# A nanobody against a winged helix-turn-helix regulator

The starting design was a 112-residue nanobody seated against a helix and neighbouring loops of its target, a winged helix-turn-helix transcriptional regulator from Actinomadura sp. NAK00032.

Target: MTRGSPGSGSVTSTRNRPSITRTRTLTTPPLPRPCREPLYRQVAAEIERRIDEGVYQPGRCLPSSAALSDEFGVSRRTAVEALGVLREKGVVRGVVGRGTFVVDPAERPRTG

Starting nanobody: EVQLVESGGGLVQAGGSLRLSCVASGIIIEYRRLAWYRQPPGNERDWVATIRGERIAYADSVKGRFTVSRDNAKNTLYLQMNSLEPEDTATYYCWDYGNKIWGQGTLVTVSS

Folding the sequences together gives this model.
């Protein structure tokens, strides 16, 4: 005997729950959350991960700051700041009029 | 002082295999971004692979044939080269991004 009579009084709370965070229970048992890094550092870390995994190879051009802004859903200023972090670390270099490139050590003299 | 010393090169027939070693001193390789490069006779140095932590990237020309691994106890980076082709003939170098230092290289010759 199947009696599907679940609580039918749930019609009053439907307008404020987008089904964005699904897949799992809300409270996966996480460690206490540290302070989140600034968004531009998070974007920089992801770009560096892509470099580490070969998505962007030595000597190759990265997507523009505009394209990165669109992909990550961040402001263009944030994308520019992220590239700045990577440039300061020597992971990428800017070429005026050409964009931002992954550094290739073979393009310079040997270091001793 | 940081040093990288490559070894394991030699003469091998096409289709054969070799394993190269890069022994590091003055750094702990587990935490380093390191790379393998190769310089074919009469040509520029070409990127082969990069490792950082558990992330490894390969040049398209070697994917599926070459494998990078690390032995942290021996502080040694390896390049396992399978299905070798005459075009793989080169001097192979390891590179430490952090100190910008090359090893001395080890010669690999692949005969047809």
């Amino acid at each position: 005997m199947t009696r599907g009579s679940p609580g039918s009084g749930s019609v009053t709370s439907t307008r404020n729950r987008p089904s964005i965070t699904r897949t799992r229970t809300l409270t996966t048992p996480p460690l206490p959350r540290p302070c989140r890094e600034p968004l531009y550092r998070q974007v920089a870390a992801e770009i560096e991960r892509r470099i580490d995994e070969g998505v962007y190879q030595p000597g190759r051009c990265l997507p523009s700051s505009a394209a990165l802004s669109d992909e990550f859903g961040v402001s263009r200023r944030t994308a520019v700041e992220a590239l700045g972090v990577l440039r300061e670390k020597g992971v990428v270099r800017g070429v005026v009029g050409r964009g931002t490139f992954v550094v290739d050590p073979a393009e310079r003299p040997r270091t001793g | 002082e940081v040093q990288l010393v490559e070894s394991g090169g030699g003469l091998v027939q096409a289709g054969g295999s070799l394993r190269l070693s890069c022994v590091a001193s003055g750094i702990i390789i587990e935490y380093r971004r390191l790379a393998w490069y190769r310089q074919p006779p009469g040509n520029e140095r070409d990127w082969v692979a990069t490792i950082r932590g558990e992330r490894i990237a390969y040049a398209d020309s070697v994917k599926g044939r070459f494998t990078v691994s690390r032995d942290n106890a021996k502080n040694t980076l390896y390049l396992q080269m399978n299905s070798l082709e005459p075009e793989d003939t080169a001097t192979y170098y390891c590179w430490d991004y952090g100190n910008k230092i090359w090893g001395q290289g080890t010669l690999v010759t692949v005969s047809s």

All structures and outcomes here were predicted by computer, not measured. Numbering runs sequentially along each chain, without antibody conventions.

On the target's helix, Glu48 and Asp52 formed salt bridges with the binder's Arg33 (CDR1) and Arg52 (CDR2), while Asp52 and Glu53 paired with its Arg55 (CDR2). The binder's Tyr37, Trp95, Tyr97 and Trp102 gathered around target Pro105, with Tyr37 also hydrogen-bonded to target Asp104. Binder Trp47 rested against the target's Gln57 and Pro58.

Each step altered the working design, the best so far, and replacements were discarded unless noted as kept.

## The edges of the CDR loops

The first step was I56T in CDR2, where Ile56 only grazed the target's Asp52 and Glu53. Predicted affinity improved, and the replacement was kept. Thr56 grazed the same residues, though the pose shifted. A small polar side chain may suit this acidic neighbourhood better than a hydrophobic one.

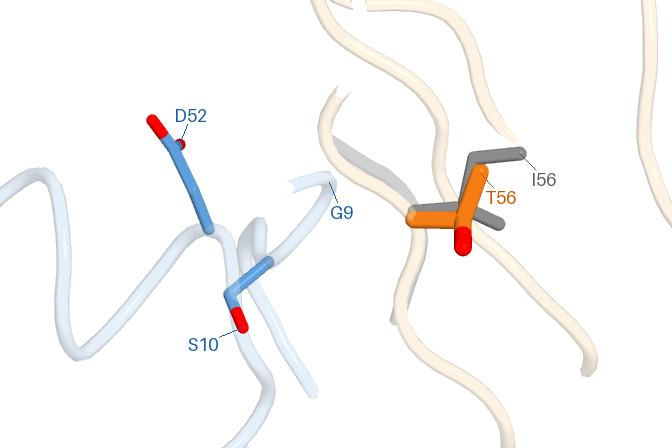
I56T near target Gly9, Ser10 and Asp52, with the old binder laid onto the new pose (old side chain gray, new orange, target blue). Dashes in these pictures mark polar contacts in a single prediction; the description keeps to bonds found in a majority of the models.

Next came I29V in CDR1 with E54G in CDR2, neither original residue having lasting contact with the target. Against the working design, the modelled hold was far looser. No reliable pose emerged. Glycine may have made CDR2 too flexible, but the replacements could not be judged separately.

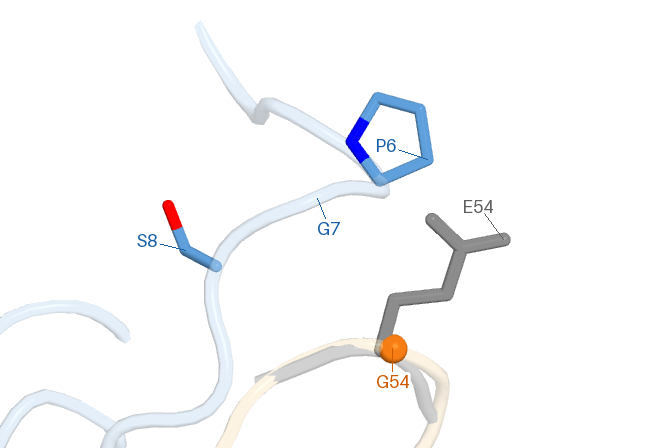
E54G laid onto the earlier pose, near target Pro6, Gly7 and Ser8.

K100R exchanged a CDR3 lysine that stood clear of the target. Per the model, recognition was probably left intact. Arg100 also stood clear, which may explain the tolerance, although the pose moved and binder Arg52 settled against target Asp52.

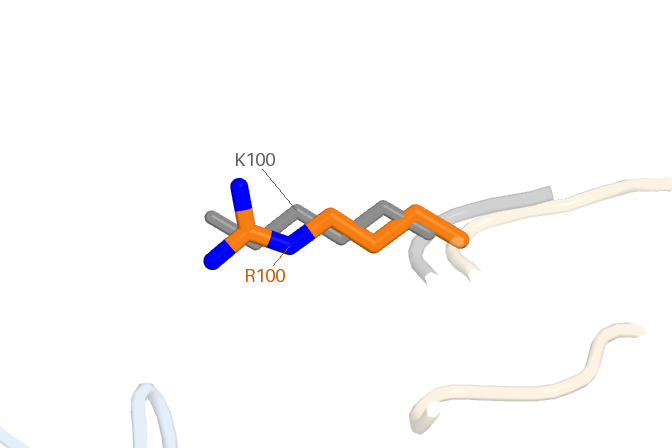
K100R, with no target residue close enough to draw.

## The proline contact and the flanks of CDR2

Y97W enlarged the CDR3 ring that lay against target Pro105. With this replacement, the complex was expected to be much less stable. The binder could not be placed with confidence. Aromatic rings often stack well on proline, but tryptophan may have been too bulky here.

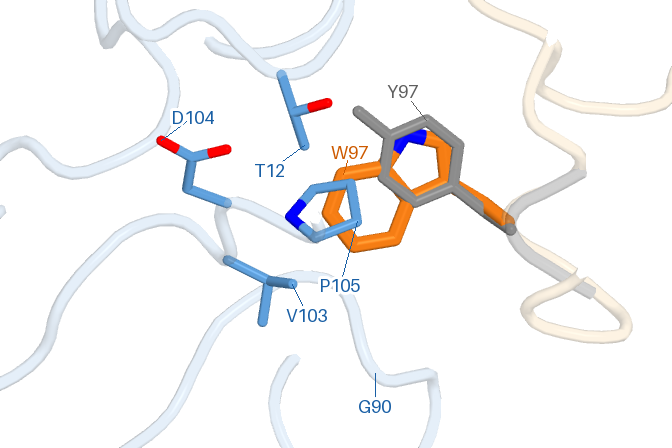
Y97W laid onto the earlier pose, near target Val103, Asp104 and Pro105.

R52Y and Y58G came together in CDR2. The binder's Arg52 bridged to the target's Glu48 and Asp52, close to the like charge of Lys89, while binder Tyr58 by now had no persistent contact. Predicted affinity fell sharply. In a shifted pose, Tyr52 leaned on target Asp52 without any salt bridge, and Gly58 brushed target Gln57. Lost charge pairing was the likeliest cause, though the glycine may have contributed.

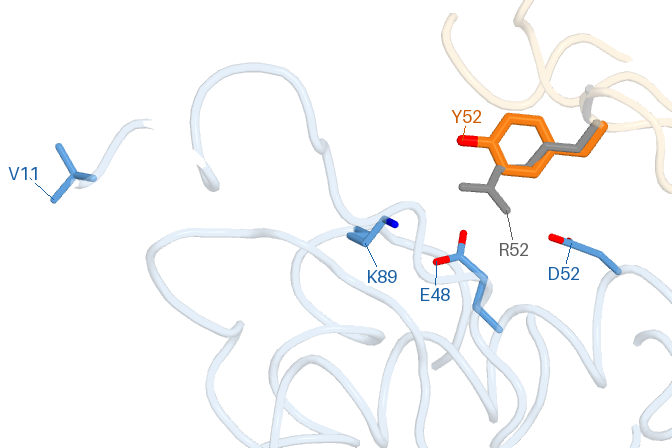
R52Y among target Glu48, Asp52 and Lys89.

A59Y put a large ring in place of a CDR2 alanine with no regular target contact. The computed hold was much weaker than the working design's. No dependable pose was found, and the contacts did not explain why.

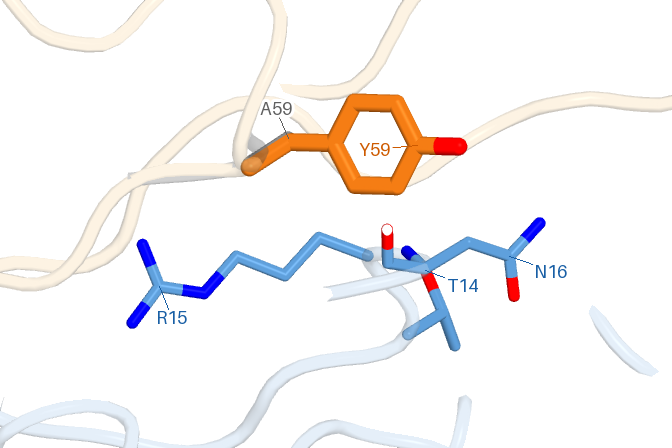
A59Y laid onto the earlier pose, near target Thr14, Arg15 and Asn16.

## CDR1 beside the interface

I28T and R32N replaced CDR1 residues that made no sustained contact with the target. According to the model, the pair probably enhanced recognition, and both joined I56T in the working design. Neither new residue engaged the target, but the pose shifted and binder Arg52 came to rest against target Asp52. The benefit was presumably indirect, perhaps through the loop's shape, and could not be assigned to either replacement.

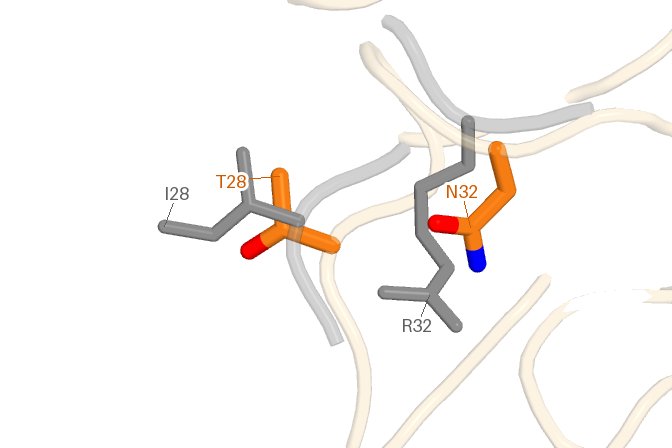
I28T and R32N, with no target residue close enough to draw.

## CDR3 against the target's Pro105

Y97R substituted a long, charged side chain for the tyrosine on target Pro105. The resulting complex was predicted to be far less stable. Its pose was uncertain. Arginine was plausibly a poor match for proline's nonpolar ring.

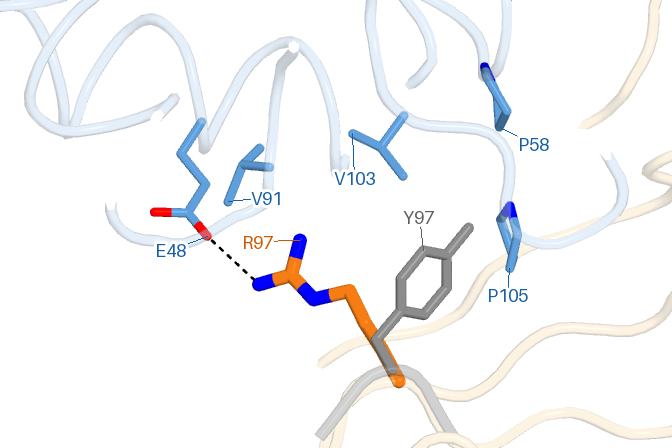
Y97R near target Glu48, Val91 and Pro105.

Y97H offered target Pro105 a smaller, more polar ring instead of that tyrosine. Modelled affinity dropped steeply. Again no trustworthy pose appeared. Taken with tryptophan and arginine, this suggested that the site needed tyrosine's particular size and chemistry, and that a ring alone was not enough.

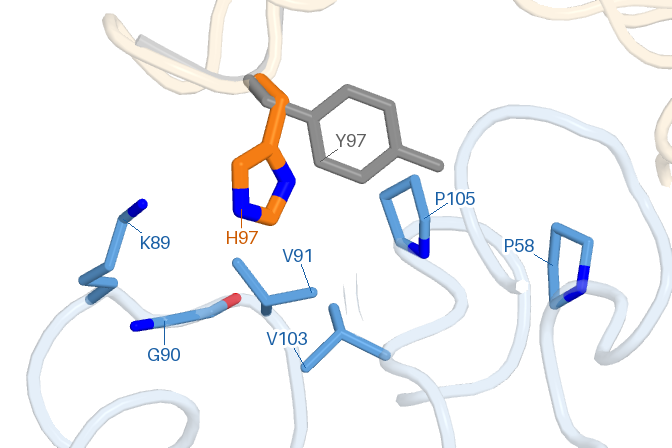
Y97H laid onto the earlier pose, near target Val91, Val103 and Pro105.

W95V shrank another CDR3 residue lying against target Pro105. Compared with the working design, the predicted hold was about as firm. Val95 hardly reached the proline, so the tryptophan's contact apparently contributed little.

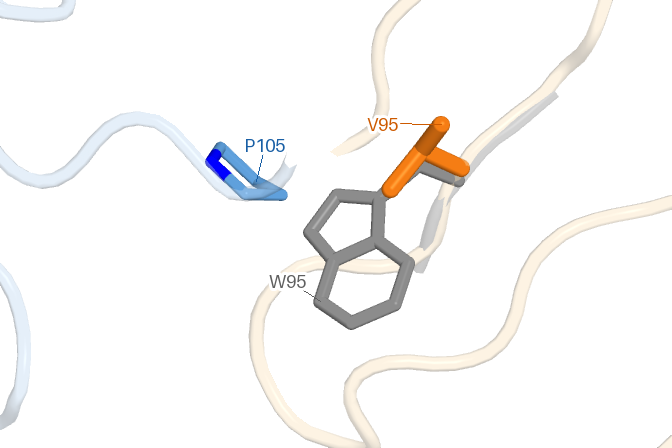
W95V beside target Pro105.

## CDR2 along the acidic helix

A57K lengthened the CDR2 alanine that sat against target Glu53. In the model, this probably impaired recognition severely. No convincing pose remained. Although lysine complements glutamate in charge, an alanine already touching the helix may have left no room for a long side chain.

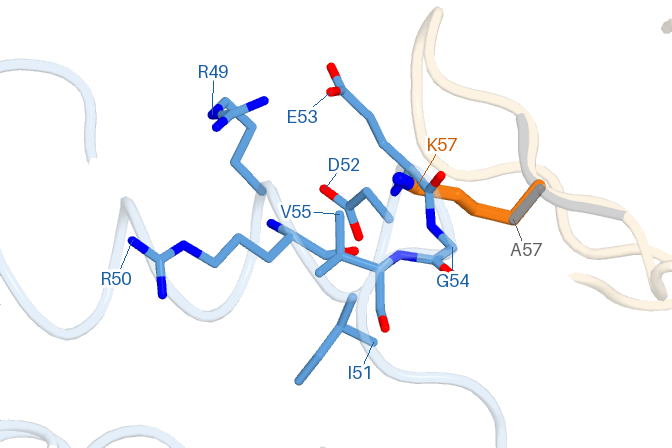
A57K laid onto the earlier pose, near target Asp52, Glu53 and Gly54.

R55K altered the binder arginine that lay along target Arg49, Asp52 and Glu53 and formed salt bridges with the acidic pair. Given lysine here, the complex was expected to be less stable. Lys55 still touched those residues and bridged to Glu53, but lost the bridge to Asp52. Arginine's broad guanidinium group can probably span neighbouring carboxylates in a way that lysine's amine cannot.

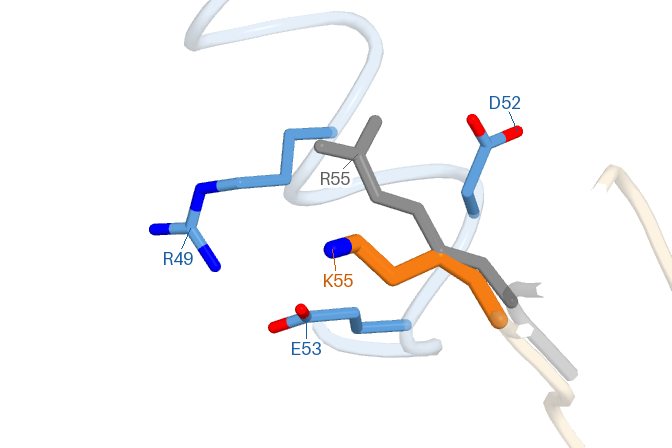
R55K against target Arg49, Asp52 and Glu53.

R55S replaced that same bridging arginine, alongside Y58F at a binder tyrosine that now skimmed target Gln57. Computed affinity worsened. Ser55 touched only target Asp52, while Phe58 skimmed Gln57 as before. The missing salt bridges were the more likely cause, though the pairing left this unproven.

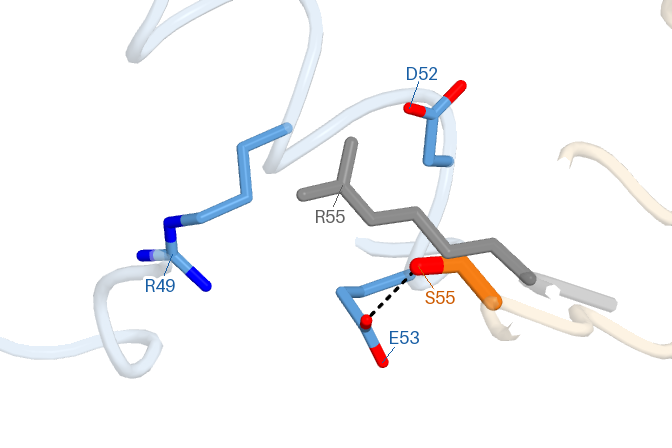
R55S beside target Arg49, Asp52 and Glu53.

## Across the proline patch and the helix

W95F put a smaller aromatic ring in place of the binder tryptophan on target Pro105. The modelled hold was neither firmer nor looser than the working design's. Phe95 maintained the contact. As with valine, this suggested that a smaller hydrophobic residue sufficed here.

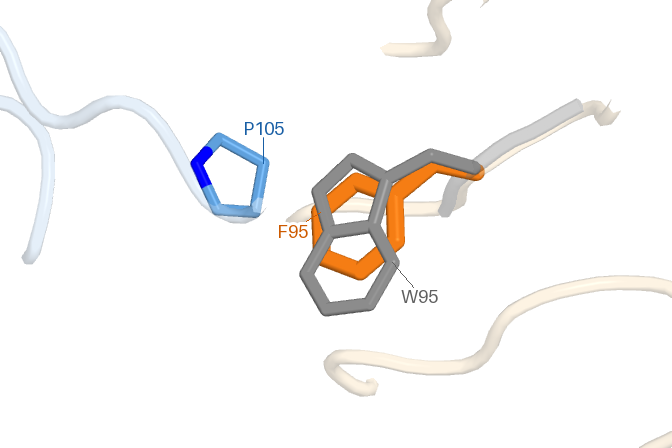
W95F beside target Pro105.

R33H and R52N replaced both binder arginines that bridged to target Glu48 and Asp52, with Arg33 also lying against target Val91. Recognition, per the model, was probably badly impaired. The binder found no settled position. Both new side chains were shorter and largely uncharged, which presumably left the acids without partners, but their separate effects were unknown.

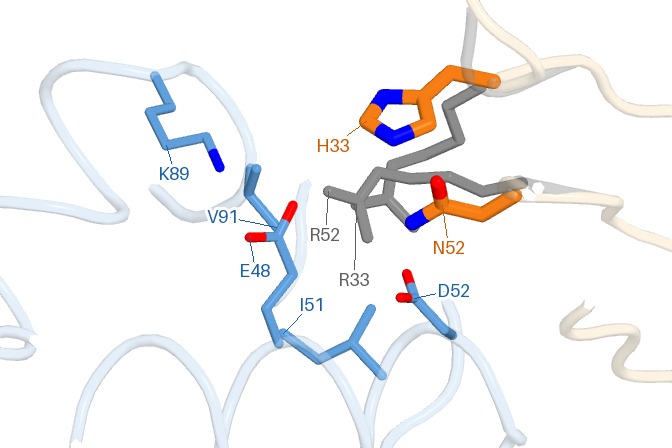
R33H and R52N laid onto the earlier pose, near target Glu48, Asp52 and Val91.

A57M and Y97F changed the binder's alanine against target Glu53 and its tyrosine against target Pro105. With both in place, the complex was predicted to be much less stable. No credible pose emerged. Methionine may have crowded the helix, or the tyrosine's hydroxyl may have mattered, and this step could not distinguish the two.

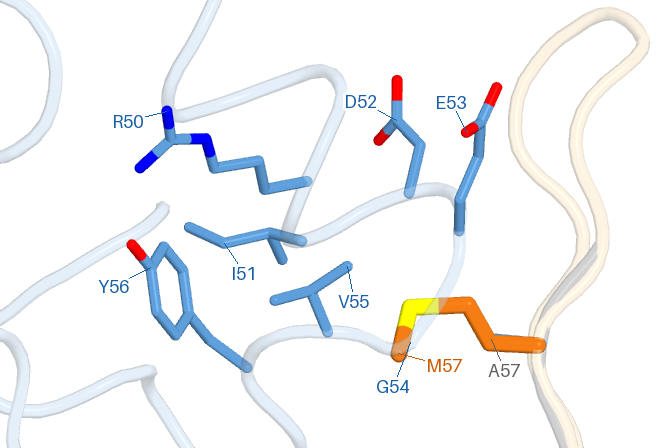
A57M laid onto the earlier pose, near target Asp52, Glu53 and Gly54.

R33K was paired with Y97N, altering the binder's arginine at target Glu48, Asp52 and Val91 and its tyrosine at target Pro105. Predicted affinity declined heavily. Lys33 retained only the salt bridge to Asp52, Asn97 lost touch with the target, and binder Arg52 no longer lay against Glu48. Both patches had lost contacts, so either replacement could have been responsible.

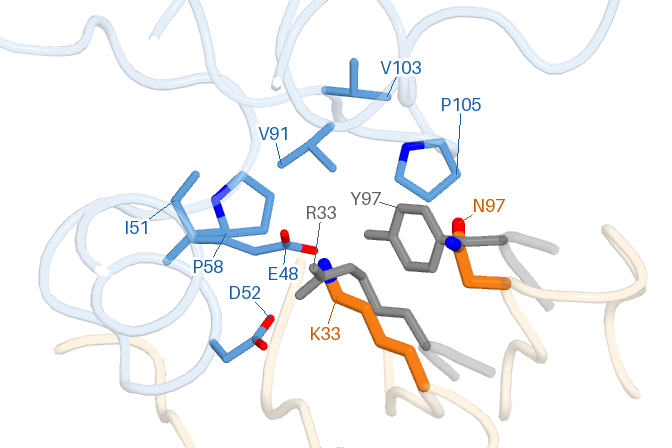
R33K and Y97N near target Glu48, Asp52, Val91 and Pro105.

R55G removed the binder side chain that ran along target Arg49, Asp52 and Glu53. Relative to the working design, the computed hold was looser. Gly55 made only glancing contact with Asp52. Lysine, serine and glycine had all given up the salt bridge to that aspartate, a plausible common cause.

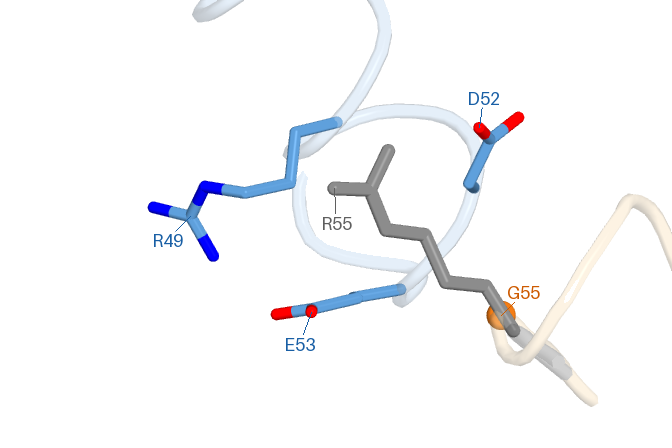
R55G beside target Arg49, Asp52 and Glu53.

R33K was then made alone, at the binder arginine that bridged to target Glu48 and Asp52 and touched Val91. The model indicated that it probably harmed recognition greatly. Lys33 reached only Asp52, while the binder's Arg52 and Arg55 lost their close fit against target Asp52 and Glu53, respectively. This replacement therefore sufficed for a large loss without Y97N, probably because arginine's reach helped seat the whole charged cluster.

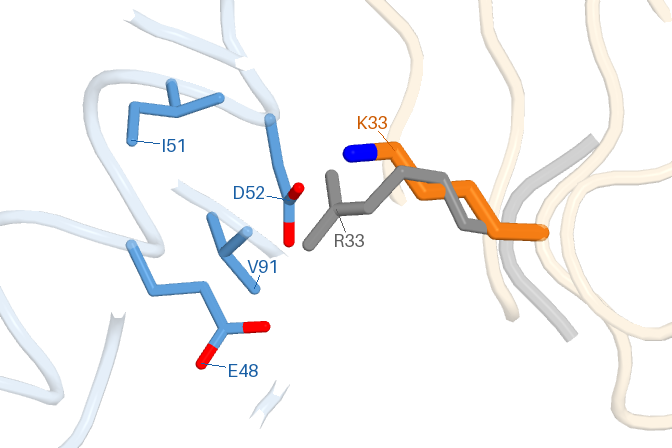
R33K among target Glu48, Asp52 and Val91.

## The whole interface

The best design carried I28T, R32N and I56T. It was predicted to bind far better than the starting nanobody, with a confidently modelled interface.

Final nanobody: EVQLVESGGGLVQAGGSLRLSCVASGITIEYNRLAWYRQPPGNERDWVATIRGERTAYADSVKGRFTVSRDNAKNTLYLQMNSLEPEDTATYYCWDYGNKIWGQGTLVTVSS

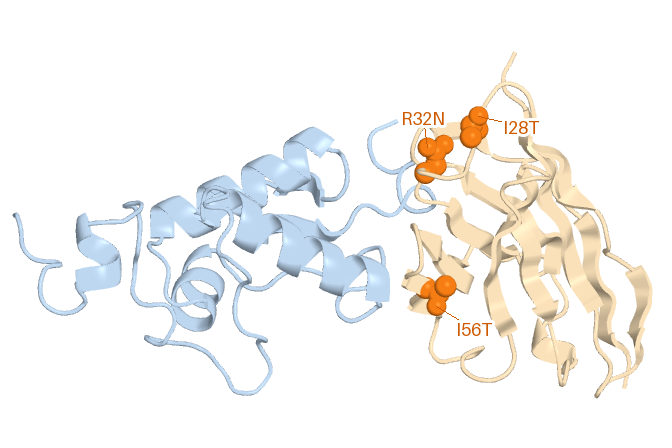
The final complex, with the target pale blue, the binder pale orange and the side chains that differ from the start as orange spheres.

On the target's acidic helix, the predictions favored arginines at binder positions 33, 52 and 55, facing Glu48, Asp52 and Glu53. Charge alone was insufficient, since lysine was costly at 55 and much more so at 33. The case for Arg52 was less direct, because it was never replaced alone. A small residue was favored at binder position 57, tight against target Glu53.

At target Pro105, the predictions favored tyrosine at binder position 97, while position 95 accepted tryptophan, phenylalanine or valine. The framework's Tyr37, Trp47 and Trp102 also lined the interface, but were never varied.

The predicted gains came from small polar residues at the margins: threonine at binder position 56, and threonine at 28 together with asparagine at 32. The changes to avoid were replacing the bridging arginines or Tyr97, and adding bulk at binder positions 57 or 59.